User: How can a small helical protein grip a site where aromatic side chains sit among charged residues and exposed loop backbone? The target is bacterial 7,8-dihydroneopterin aldolase, and the design is a 66-residue minibinder.

Target: MSRDIVYIRDLQVETIIGIYDWERKIKQTVSIDIEMATDIAKAAKSDNIEDALNYKAVGKRIIKLVADSEYQLIETMVETIAQIVLKEFNVNWLRLRVSKPGALRGAKDVGIVIERQNAE

Starting binder: GEDEEELTEEEYQDLLRLFRQMERFFRENGPEEDFPETARHYRAIGRRIERYERRRFLRRLGLLPQ

The two are predicted to dock like this:
């Protein structure tokens, strides 16, 4: 029960990301994957949306955060997303990937994966 | 779309500056083929620059009605 996952995959957002002068001026696509631990059993038993993780609200929050941001480092972006989801939603564990599709020839994407959970 | 771009002279100058910055990026880091997504943006910007310059040229010759 505590290991059930709600996920969002390939959430594409246009944002300012990178250290180069041209990167500060042009929006690039990032792809975001997030897995969030949740208790599916309660929602499945009640069939009540209030007992389920609101993944639509999580997705909307991530889109707004990232689209309005101008981070230099993917490291900063990925950590900020993780902390916001853990703090603002009832999510105690997540795994998060932020990547830049087509950033390097021969690679589908280049990015960072982190795993975070609440200390409390 | 490219056809509905509302480029002012200021926007054109900004695109030229950006285009030169991306040329510098390739000079310092490797050719366009090594950075396909960056190259896509670069080529798109190049097309907008070319269209503006072509339209300006045609207007100066009286061959474009605006």
């Amino acid at each position: 029960m505590s290991r059930d996952i709600v996920y969002i995959r390939d959430l594409q957002v246009e944002t300012i990301i990178g250290i180069y002068d041209w990167e500060r001026k042009i929006k690039q696509t990032v792809s975001i994957d997030i897995e969030m631990a949740t208790d599916i059993a309660k929602a499945a038993k009640s069939d009540n949306i209030e007992d389920a993780l609101n993944y639509k609200a999580v997705g909307k929050r991530i889109i707004k955060l990232v689209a309005d941001s101008e981070y230099q480092l993917i490291e900063t972006m990925v950590e900020t997303i993780a902390q916001i989801v853990l703090k603002e939603f009832n999510v105690n564990w997540l795994r998060l990937r932020v990547s830049k599709p087509g950033a390097l020839r021969g690679a589908k994407d280049v990015g960072i994966v982190i795993e975070r959970q609440n200390a409390e | 779309g490219e056809d509905e771009e509302e480029l002012t002279e200021e926007e054109y100058q900004d695109l030229l500056r950006l285009f030169r910055q991306m040329e510098r990026f390739f000079r310092e880091n490797g050719p366009e083929e090594d950075f396909p997504e960056t190259a896509r943006h670069y080529r798109a910007i190049g097309r907008r620059i070319e269209r503006y310059e072509r339209r300006r040229f045609l207007r100066r010759l009286g061959l474009l009605p605006q």

Advisor: It has to cover the greasy groups while leaving polar ones with partners or water. Every structure and binding change here is computed from a modelled interface, not measured.

In the binder's first helix, L18 and M22 lie against target W22, F25 meets target Y20 and W22, Q21 rests on target D21, and N29 hydrogen-bonds to target Y20. In the connecting loop, D34 pairs with target R105. In the second helix, P36 and E37 meet the target loop around G102, T38 touches target W22, and H41 touches target I26.

User: In the first trial, would F35M hurt the binder's grip?

Advisor: Yes, it is predicted to weaken binding. Binder F35, in the loop, only grazes target G102 and A103, yet the methionine variant cannot be placed reliably on the target. Such light contacts do not explain the loss.

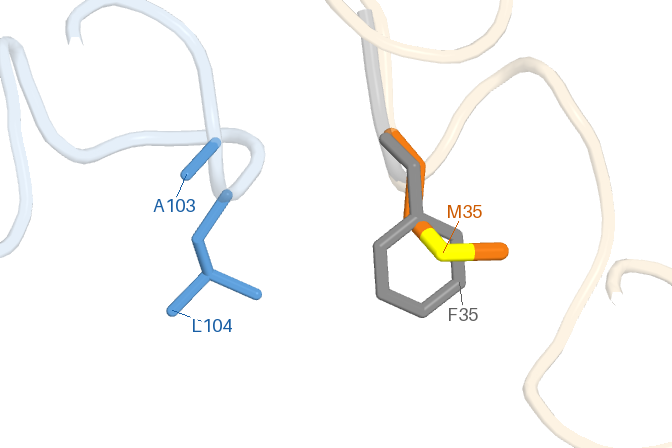
F35M is overlaid on the earlier design's pose near target A103 and L104, with the old side chain gray, the new one orange and target residues blue. In every panel, a dashed line is a polar contact in that particular model; a bond that most other predictions lack is treated as absent in the text.

User: Is F25L/E37Q an improvement on the incumbent, the best design so far?

Advisor: No, it is a predicted step backward, with no trustworthy binding geometry. Leucine removes the ring that binder F25 sets against target Y20 and W22. Binder E37 bonds to target G102 through its backbone, which glutamine could also do. That makes the ring the likelier cause, though the trial does not separate the mutations.

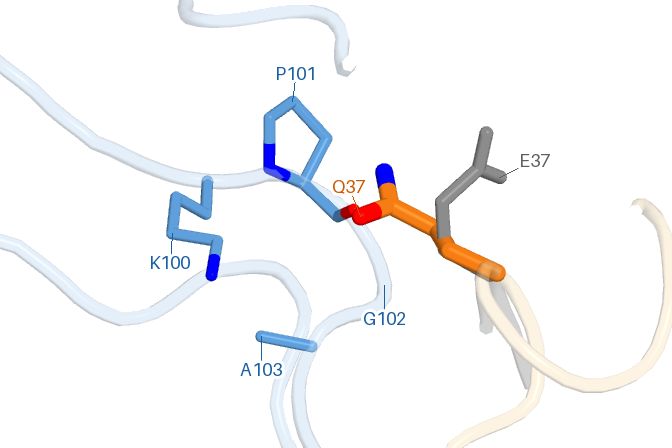
E37Q is overlaid on the earlier pose beside target K100, P101, G102 and A103.

User: What do you expect F25H/N29L to do to binding strength?

Advisor: Probably weaken it, as the modelled complex becomes uncertain. Histidine offers target Y20 and W22 a smaller, more polar ring, while leucine cannot make binder N29's hydrogen bond to target Y20. Either mutation could contribute.

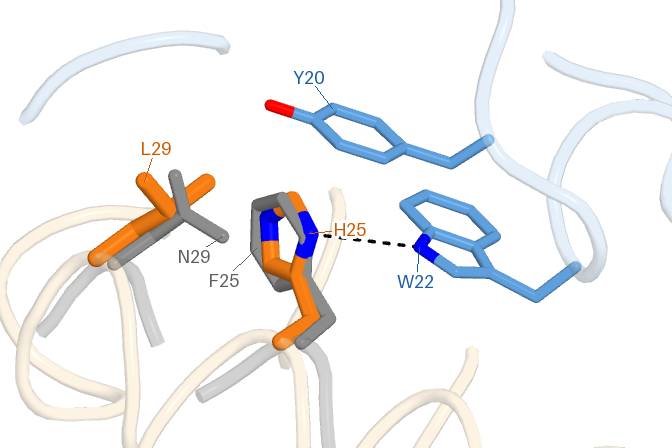
F25H/N29L is shown with target Y20 and W22.

User: Does D34F undermine what the incumbent does well?

Advisor: Yes, it undermines predicted binding. Binder D34 holds target R105 through both a backbone hydrogen bond and a salt bridge. Phenylalanine has no charge to offer the arginine, which may be why the variant finds no dependable position.

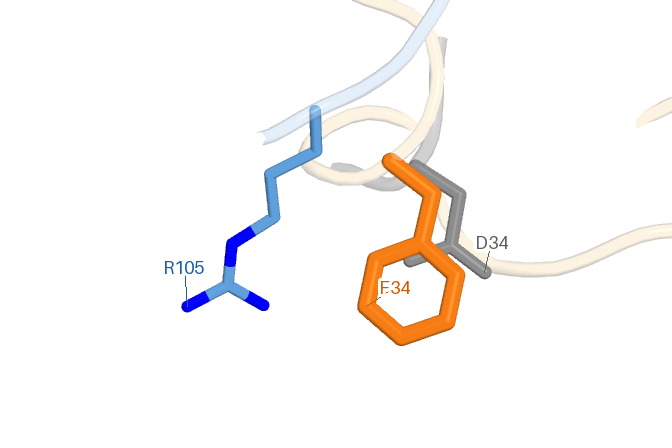
D34F is shown with target R105.

User: Assess whether L18D/Q21K/D34Y damages binding.

Advisor: It does; modelled binding suffers, and the new contacts are uncertain. Aspartate puts a charge where binder L18 covers target W22, lysine replaces the glutamine against target D21, and tyrosine gives up the salt bridge to target R105. Any attraction between the new lysine and target D21 seems insufficient to compensate.

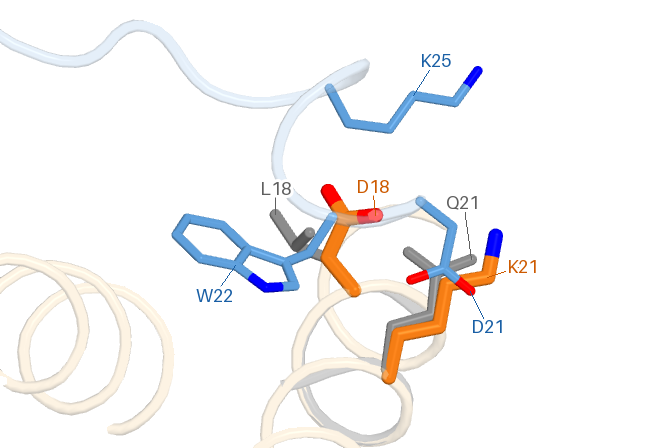
L18D/Q21K is overlaid on the earlier pose near target D21, W22 and K25.

User: How does Q21I compare with the incumbent in affinity?

Advisor: It falls short in the prediction. Binder Q21 leans on target D21, and with isoleucine no convincing complex emerges. A rigid side chain that branches next to the backbone may fit this spot less well than a long, flexible one.

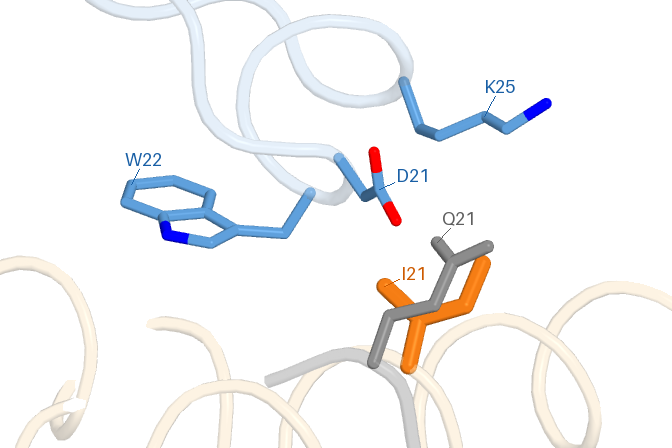
Q21I is shown with target D21, W22 and K25.

User: Would L18Y/N29S loosen the binder's hold?

Advisor: Yes, weaker binding is expected, so the starting design remains the incumbent. Tyrosine may be too bulky where binder L18 meets target W22, and serine may be too short to reach target Y20 as asparagine does. Without a reliable placement, both ideas are conjecture.

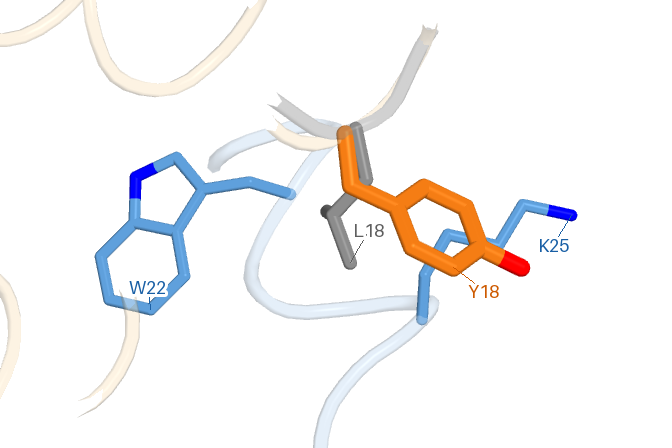
L18Y is overlaid on the earlier pose beside target W22 and K25.

User: Is N29V predicted to improve on the incumbent?

Advisor: Yes, it is a predicted improvement and is carried forward. Binder position 29 trades its hydrogen bond to target Y20 for nonpolar contact with the same residue. Tyrosine offers a broad ring as well as a hydroxyl, and covering it may be worth more than a bond that competes with water. The earlier leucine here comes paired with F25H, so it cannot show whether valine is special.

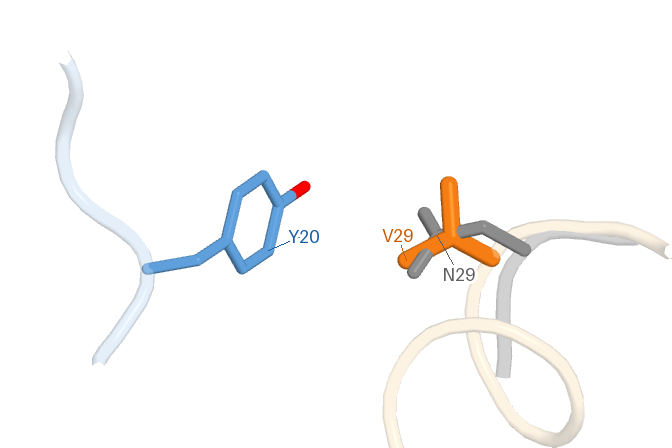
N29V is shown with target Y20.

User: What, if anything, should R24Y do to binding?

Advisor: Probably weaken it, and by a large computed margin. In the incumbent, R24 on the binder's first helix forms a salt bridge with target D21. Tyrosine cannot supply that positive charge, and the variant has no well-defined bound position, suggesting that the pair helps anchor the helix.

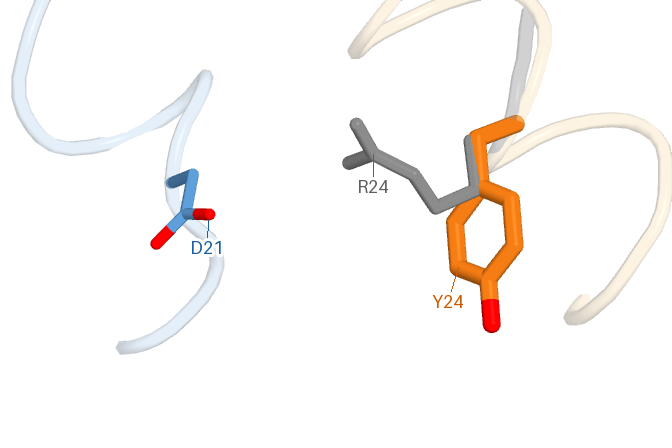
R24Y is shown with target D21.

User: Does F25Y/E33D undermine the incumbent's strengths?

Advisor: Yes, severely, according to the prediction, which leaves the binder's placement unresolved. Tyrosine adds a hydroxyl to the ring against target Y20 and W22, while aspartate shortens a binder loop residue that only brushes target R105. Both changes are chemically modest, and the contacts do not reveal which matters.

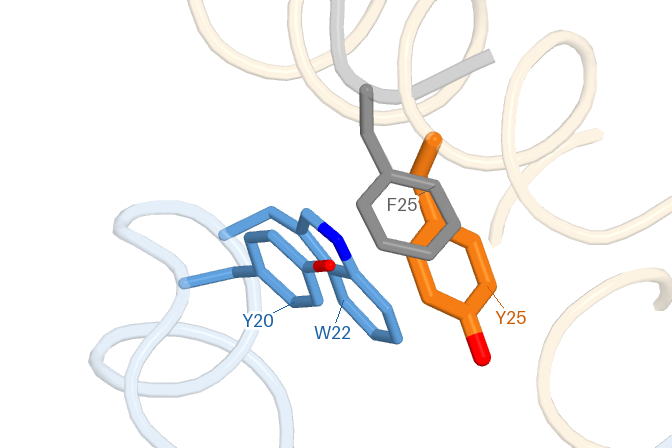
F25Y is shown with target Y20 and W22.

User: Assess whether Q21M/E37D harms binding.

Advisor: It doesn't; predicted binding improves, and both mutations join the incumbent. Binder M21 keeps the contact with target D21 and also reaches target W22 and K25. Unlike isoleucine, methionine is unbranched and flexible, which plausibly lets it settle along the tryptophan ring and lysine stem. Binder D37 retains the contact and backbone bond with target G102. The new contacts point to methionine, although neither mutation is tested alone.

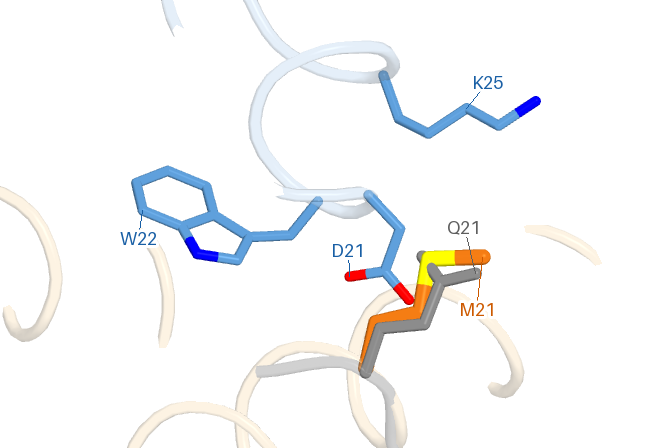
Q21M is shown with target D21, W22 and K25.

User: How does the affinity of R24E/D37R compare with the incumbent's?

Advisor: Its computed affinity falls far short. Binder R37 keeps the backbone bond to target G102, adds hydrogen bonds to target Q28 and the backbones of T29 and P101, and lies against target Q28, K100, G102 and A103. However, binder E24 loses the salt bridge to target D21, and binder L18 loses touch with target K25. Together with R24Y, this suggests that the lost charge pair is costly, though the new arginine may also hurt. More contacts need not mean a better interface.

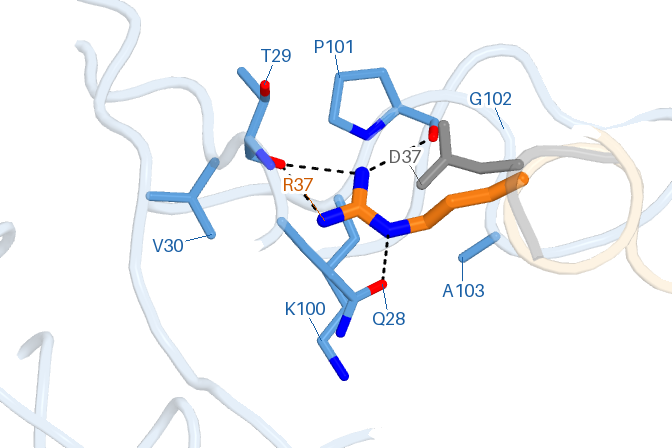
D37R is shown with target Q28, T29, V30, K100, P101, G102 and A103.

User: Would L18I/F19A hurt the grip on the target?

Advisor: No, it is predicted to improve it, and this variant becomes the incumbent. Binder L18 touches target W22, K25 and I26, whereas isoleucine keeps only K25 and I26. Its helix neighbor at binder position 19 has no lasting target contact as either phenylalanine or alanine. The contacts leave this gain unexplained.

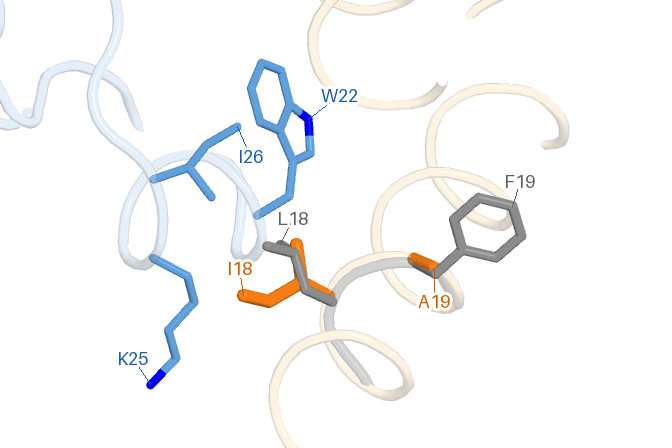
L18I/F19A is shown with target W22, K25 and I26.

User: Is D14E/T38A/F57G an advance on the incumbent?

Advisor: Yes, a predicted advance, and all three mutations are kept. Binder E14, on the first helix, now just reaches target K25, which the shorter aspartate does not. Binder A38 still sits against target W22, and alanine generally suits a helix better than threonine. Binder position 57 stays out of the interface, while binder P36 loses its contact with target G102. A better fit at the tryptophan is plausible, but no single mutation can take the credit.

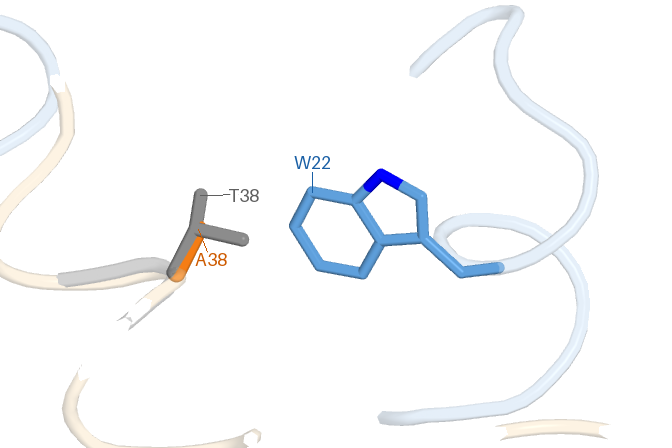
T38A is shown with target W22.

User: What effect do you expect from F35Y/P36L?

Advisor: Much weaker binding is expected. Binder position 35 skims target G102 and A103 with either ring. Binder P36, at the start of the second helix, nestles against target L104 and R105, and leucine exchanges those contacts for a backbone hydrogen bond to target G102. Proline's rigid ring may both fit the target and shape this corner, although the tyrosine could share the blame.

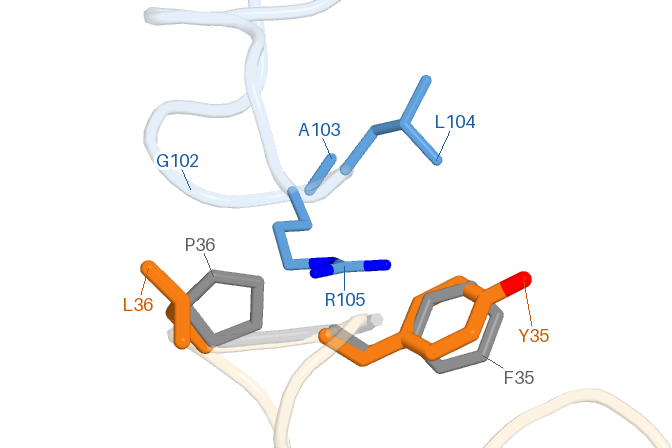
F35Y/P36L is shown with target G102, A103, L104 and R105.

User: Does F25Y/G46A undermine what the incumbent achieves?

Advisor: No, it keeps pace in predicted binding, and the incumbent stays unchanged. Binder Y25 meets target Y20 and W22 as phenylalanine does. Position 46, in the binder's second helix, makes no persistent target contact before or after, though binder I45 now touches target I26. Tyrosine is thus tolerated here, so the drop with F25Y/E33D may reflect E33D or the different surrounding sequence.

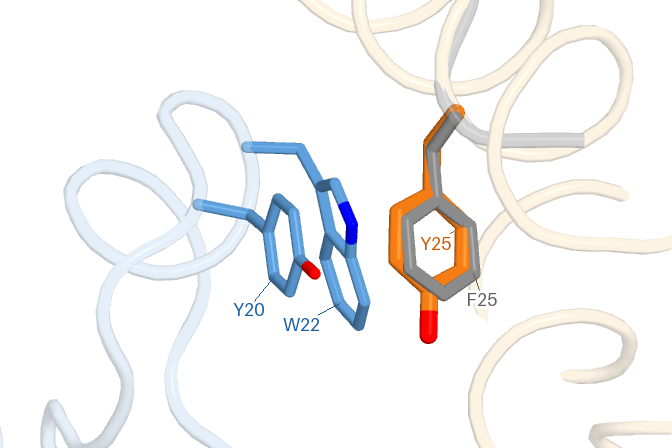
F25Y is shown beside target Y20 and W22.

User: Which design is best overall?

Advisor: The one carrying D14E/L18I/F19A/Q21M/N29V/E37D/T38A/F57G. It is predicted to bind far better than the start, with a confidently modelled interface.

Final binder: GEDEEELTEEEYQELLRIARMMERFFREVGPEEDFPDAARHYRAIGRRIERYERRRGLRRLGLLPQ

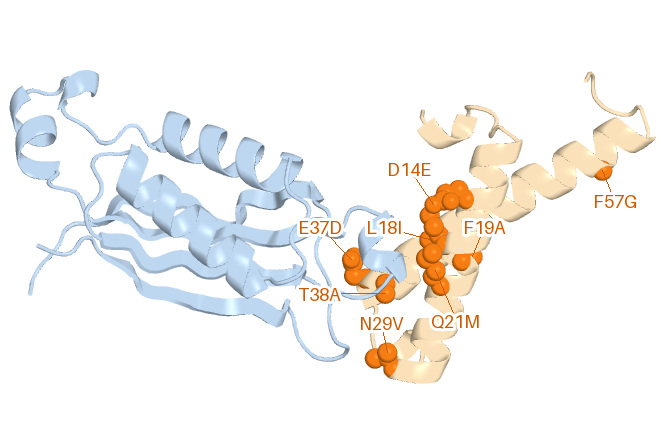
The whole final complex is shown with the target pale blue, the binder pale orange and side chains that differ from the start as orange spheres.

User: What does this target want from a binder?

Advisor: The predictions favor a nonpolar face over target Y20, W22, K25 and I26. On the binder, that means isoleucine at 18, flexible methionines at 21 and 22, phenylalanine or possibly tyrosine at 25, valine at 29 and a small residue at 38, with H41 against target I26. Charge pairs flank this face, joining binder R24 to target D21 and binder D34 to target R105. Along the target loop, the predictions favor binder P36 against L104 and R105, and a backbone bond from binder D37 to target G102.

They disfavor aromatic replacements for either of the binder's salt-bridging residues, isoleucine at 21 and methionine at 35. Less certainly, because these mutations come in combinations, they also disfavor aspartate or tyrosine at 18, leucine or histidine at 25, a reversed charge at 24 and loss of the proline at 36.